# Nanobody variants against a Pseudomonadota monooxygenase

Target monooxygenase: MSKKAFYVRHHAKPGKREEVKLIWEKYARAYVEGMKGQIYYVYGFDDTDPDVIIAYQLSDGEATSEDFVKQPWFADYQRETAALLAAPSELRSITPQWIKGDTV

Starting nanobody binder, numbered sequentially along the chain: QVQLAESGGGLVQPGGSLRLSCSASGGTVNFYSMGWYRQAPGKQRELVASIFLLGSGSTNYADSVKGRFTISRDNVEKRVYLEMNNLKPEDTAVYYCNAKGLFNEYWGQGTQVTVSS

All structures and effects on binding here are computational predictions, not measurements.

## G101V

Problem: What does G101V in the binder's CDR3 do?

Solution: Predicted binding is reduced. G101 only grazes target Q78, whereas V101 forms a backbone hydrogen bond to it, but binder N104 loses target P88. The loop may need glycine's small size or flexibility.

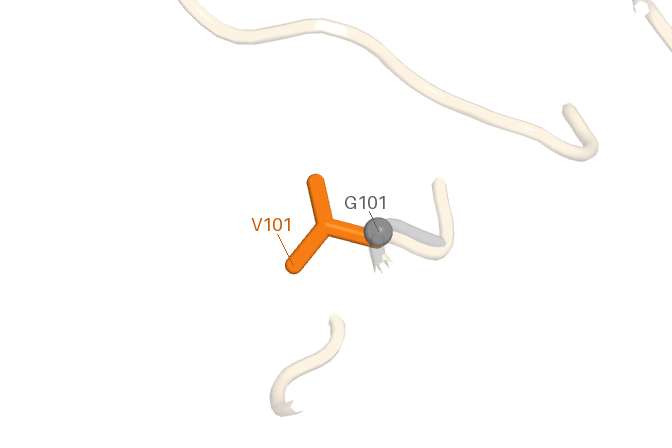
G101V, with no target residue near enough to draw; close-ups show old side chains in gray, new ones in orange and target residues in blue. Dashes in these pictures mark polar contacts in a single prediction; the discussion ignores those that don't recur across predictions.

## F52V

Problem: How does F52V in CDR2 fare?

Solution: It reduces predicted binding. F52 lies against target helix residues S65, E66 and V69, while valine reaches only E66. The smaller side chain probably covers too little of the helix.

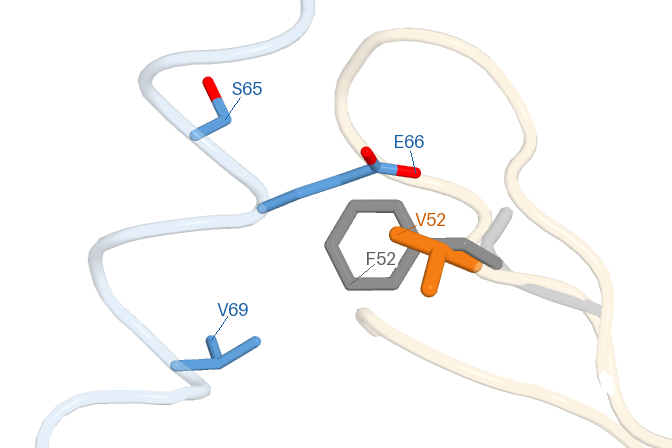
F52V with target S65, E66 and V69.

## N30Y

Problem: What follows from N30Y in CDR1?

Solution: Predicted binding is improved, and this variant becomes the parent sequence. N30 touches target L91 and hydrogen-bonds to its backbone; Y30 instead rests against target P88 and E90. Binder V29 now makes a backbone-to-backbone hydrogen bond with target L91 and touches R92, and binder L54 gains target S93, although binder N104 loses P88. The ring may seat CDR1 better along the target strand.

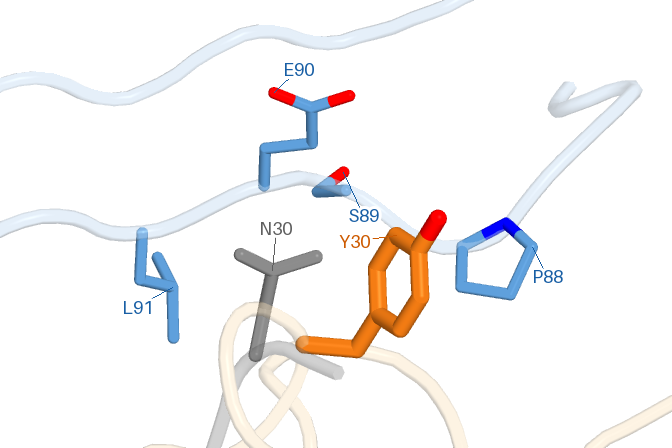
N30Y with target P88, S89, E90 and L91.

## S33G

Problem: Does S33G in CDR1 matter?

Solution: Predicted binding is essentially unchanged, so S33 stays. Neither residue contacts the target consistently, and binder F52 loses target V69 at no evident cost.

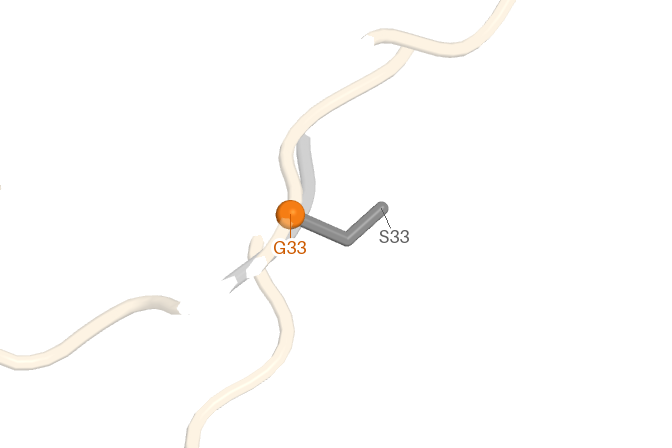
S33G, with no target residue near enough to draw.

## F52W+L54D

Problem: What happens with F52W+L54D in CDR2?

Solution: Predicted binding is greatly reduced. In the parent sequence, F52 covers target S65, E66 and V69, and L54 touches target S93; the variant cannot be placed reliably on the target. Tryptophan's bulk or aspartate's charge could be responsible, but their effects are not separated.

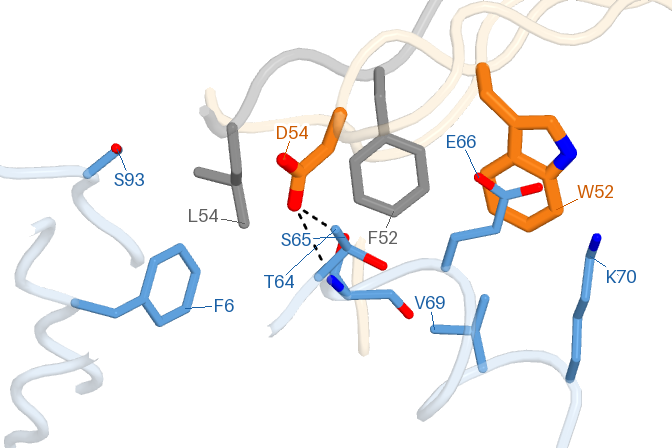
F52W+L54D with target residues including S65, E66, V69 and S93.

## G55S

Problem: What is the effect of G55S in CDR2?

Solution: It leaves predicted binding about the same, and G55 stays. Glycine brushes target K4, F6, E62 and S93, while serine settles against K4 and binder F52 loses target V69. There appears to be room for a small side chain, but no benefit.

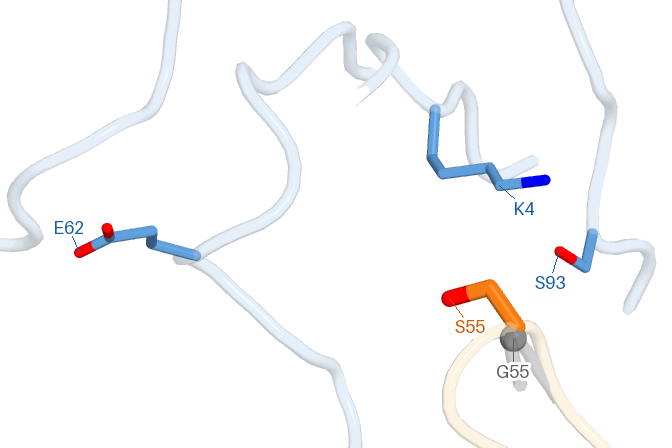
G55S with target K4, E62 and S93.

## F52R

Problem: How does F52R in CDR2 compare?

Solution: Predicted binding is reduced. Arginine keeps target E66 but gives up S65 and V69. Binder L54 gains target R92, while binder S58 loses its hydrogen bond to E66. Despite E66's negative charge, this helix seems to suit a flat ring better than a flexible, positive side chain.

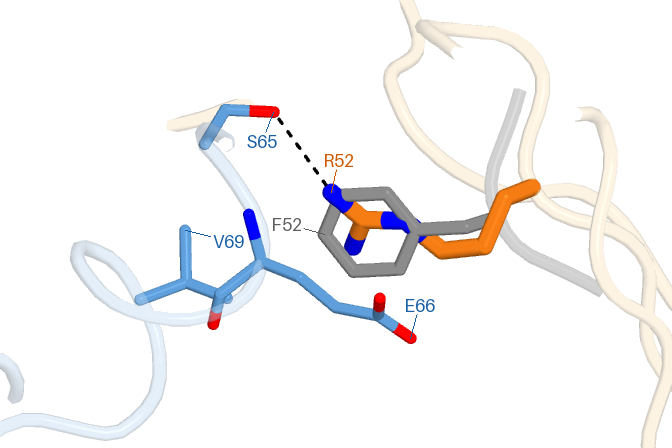
F52R with target S65, E66 and V69.

## V29N

Problem: What does V29N do in CDR1?

Solution: Predicted binding is about the same, so V29 remains. Asparagine loses the contact with target R92 but keeps the backbone hydrogen bond with target L91, and binder Y30 gains target S89. The backbone probably matters more here than the side chain.

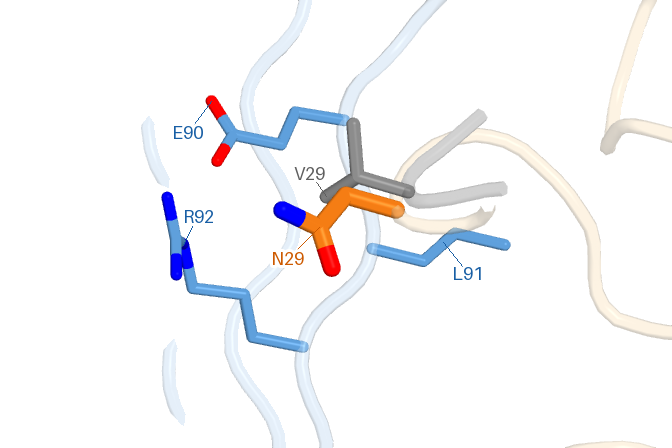
V29N with target E90, L91 and R92.

## L102F+Y106F

Problem: What comes of L102F+Y106F in CDR3?

Solution: The pair greatly reduces predicted binding. L102 sits against target F74 and L91; F102 trades F74 for V69, keeping L91 and the backbone hydrogen bond to target Q78. Y106's faint contact with target P88 fades with F106. Binder N104 gains P88, and binder V29 loses target R92. The ring at 102 may fit poorly, though neither replacement is tested alone.

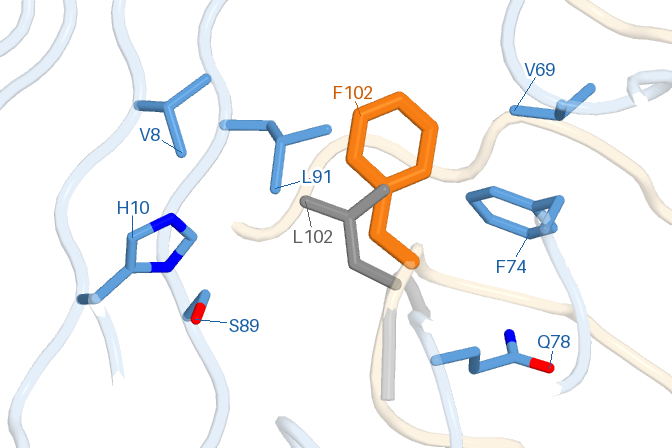
L102F with target residues including V69, F74, Q78 and L91.

## F103L

Problem: How does F103L in CDR3 affect the design?

Solution: Predicted binding is sharply reduced. F103 nestles among target H10, Y77, Q78, T81, A82, L85 and S89, and leucine retains only Q78, T81 and L85. Although also hydrophobic, it apparently cannot fill this pocket as the ring does.

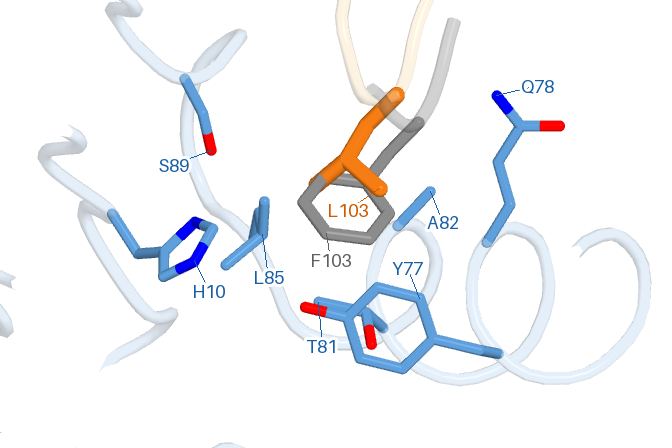
F103L with target H10, Y77, Q78, T81, A82, L85 and S89.

## T28W

Problem: What results from T28W in CDR1?

Solution: Predicted binding is improved, and W28 joins Y30 in the parent sequence. Neither threonine nor tryptophan touches the target consistently, so the contacts do not explain the gain.

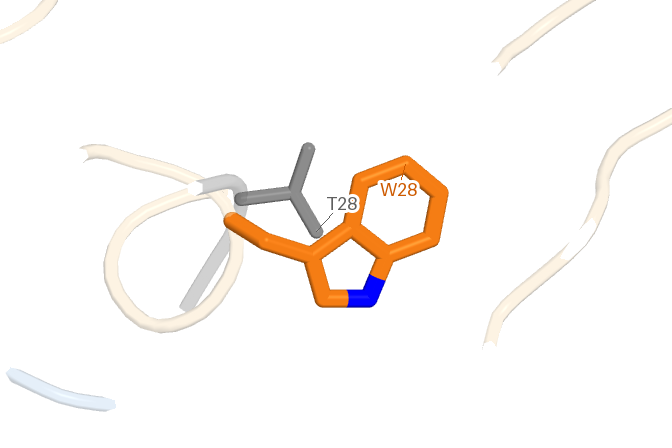
T28W, with no target residue near enough to draw.

## Y32F

Problem: Does Y32F in CDR1 make a difference?

Solution: Predicted binding is effectively unchanged, and Y32 is kept. Both rings lean on target V69, which suggests that the hydroxyl contributes little.

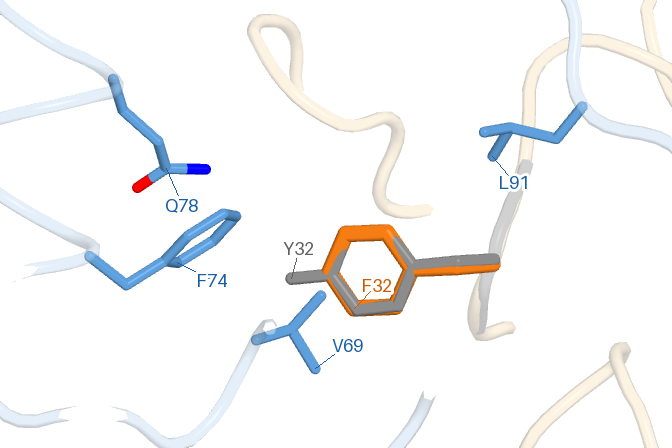
Y32F with target V69, F74, Q78 and L91.

## L102N

Problem: What happens with L102N in CDR3?

Solution: Predicted binding is greatly reduced. L102 touches target F74 and L91 and hydrogen-bonds through its backbone to Q78, but with asparagine no dependable binding arrangement emerges. A polar amide is probably a poor match for these hydrophobic neighbors.

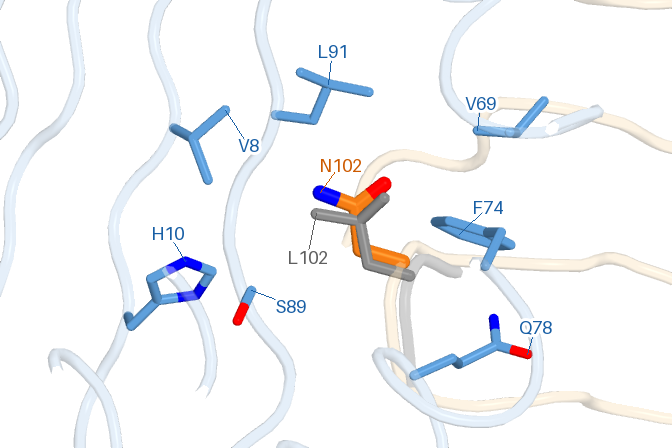
L102N with target residues including F74, Q78 and L91.

## F52L+F103L

Problem: How does F52L+F103L, spanning CDR2 and CDR3, fare?

Solution: Together they reduce predicted binding. L52 keeps target E66 and V69 but loses S65. L103 gives up much of the pocket, touching target A82, L85, A87 and P88. Binder Y32 gains target F74 and Q78, hydrogen-bonding to the latter. However, binder L54 and G55 lose their hold on target S93, and binder L102 loses its hydrogen bond to Q78. The drop is milder than for F103L alone in an earlier parent sequence, so the effects may not simply add.

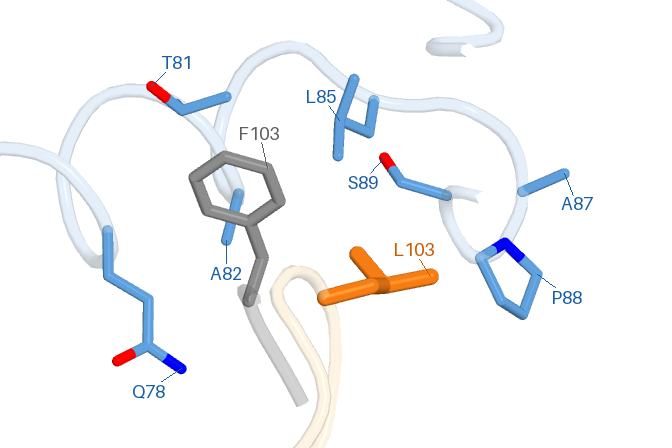
F103L with target residues including A82, L85, A87 and P88.

## G101D

Problem: What is the effect of G101D in CDR3?

Solution: It greatly reduces predicted binding. Aspartate, like glycine, only skims target Q78, and binder Y30 gains target S89, so the contacts offer no explanation. Taken with G101V, this suggests that the loop's shape depends on glycine.

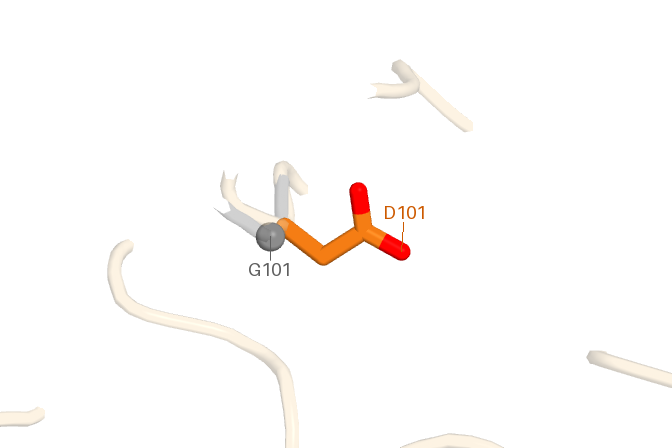
G101D, with no target residue near enough to draw.

## Y32L

Problem: What does Y32L do in CDR1?

Solution: Predicted binding is sharply reduced. Leucine keeps target V69 and adds L91, while binder Y30 gains target S89. These contacts do not account for the loss, but since phenylalanine is tolerated, an aromatic ring seems to matter.

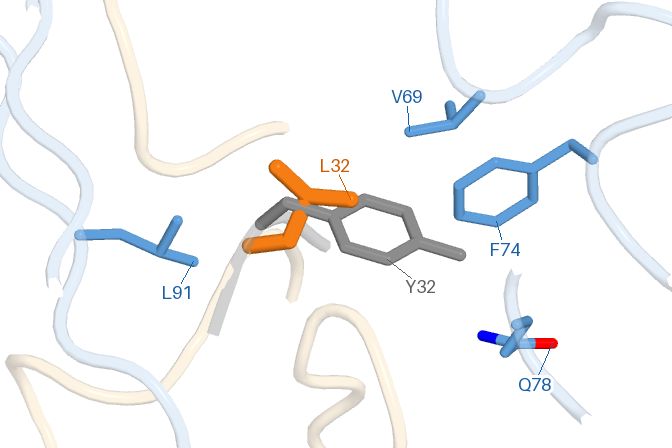
Y32L with target V69, F74, Q78 and L91.

## G57S+Y106W

Problem: What follows from G57S+Y106W, in CDR2 and CDR3?

Solution: Predicted binding is improved, and both replacements are carried forward. Position 57 has no consistent target contact before or after. Y106 only grazes target P88, whereas W106 rests against it; binder N104 also gains P88, and binder L54 gains target R92. A broad ring against proline plausibly helps, but neither replacement can be credited alone.

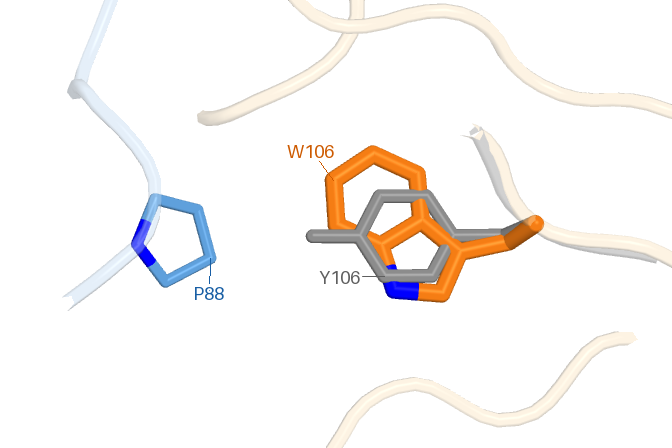
Y106W with target P88.

## T28W+N30Y+G57S+Y106W

This combination is the best design overall, with a confidently modelled interface and predicted binding greatly improved over the start.

Final sequence: QVQLAESGGGLVQPGGSLRLSCSASGGWVYFYSMGWYRQAPGKQRELVASIFLLGSSSTNYADSVKGRFTISRDNVEKRVYLEMNNLKPEDTAVYYCNAKGLFNEWWGQGTQVTVSS

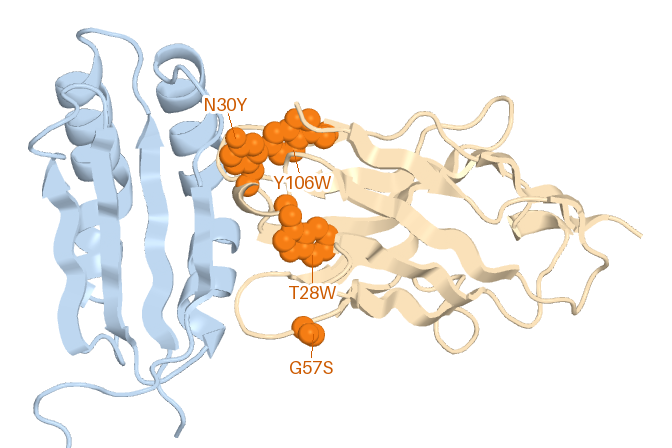
The final complex, with the target in pale blue, the binder in pale orange and the side chains that differ from the start as orange spheres.

## What the target wants from a binder

The predictions favor a CDR3 with F103 in the pocket bounded by target H10, Y77, Q78, T81, A82, L85 and S89, hydrophobic L102 against target F74 and L91, and glycine at 101. They also favor aromatic rings on the neighboring target surface: F52 on S65 and E66, tyrosine or phenylalanine at 32 on V69, and Y30 on P88 and E90. W106, on target P88, is favored in combination with S57, and W28 is favored without any steady contact.

Hydrogen bonds complete the modelled interface, from the binder's backbone at 29, 55 and 102 to target L91, S93 and Q78 respectively, and from binder S58 to target E66. Binder positions 29, 33 and 55 tolerate the replacements tried.

The predictions argue against leucine at 32 or 103, valine or arginine at 52, valine or aspartate at 101, asparagine at 102, and the pairs F52W+L54D, L102F+Y106F and F52L+F103L. An added contact does not by itself mean better predicted binding.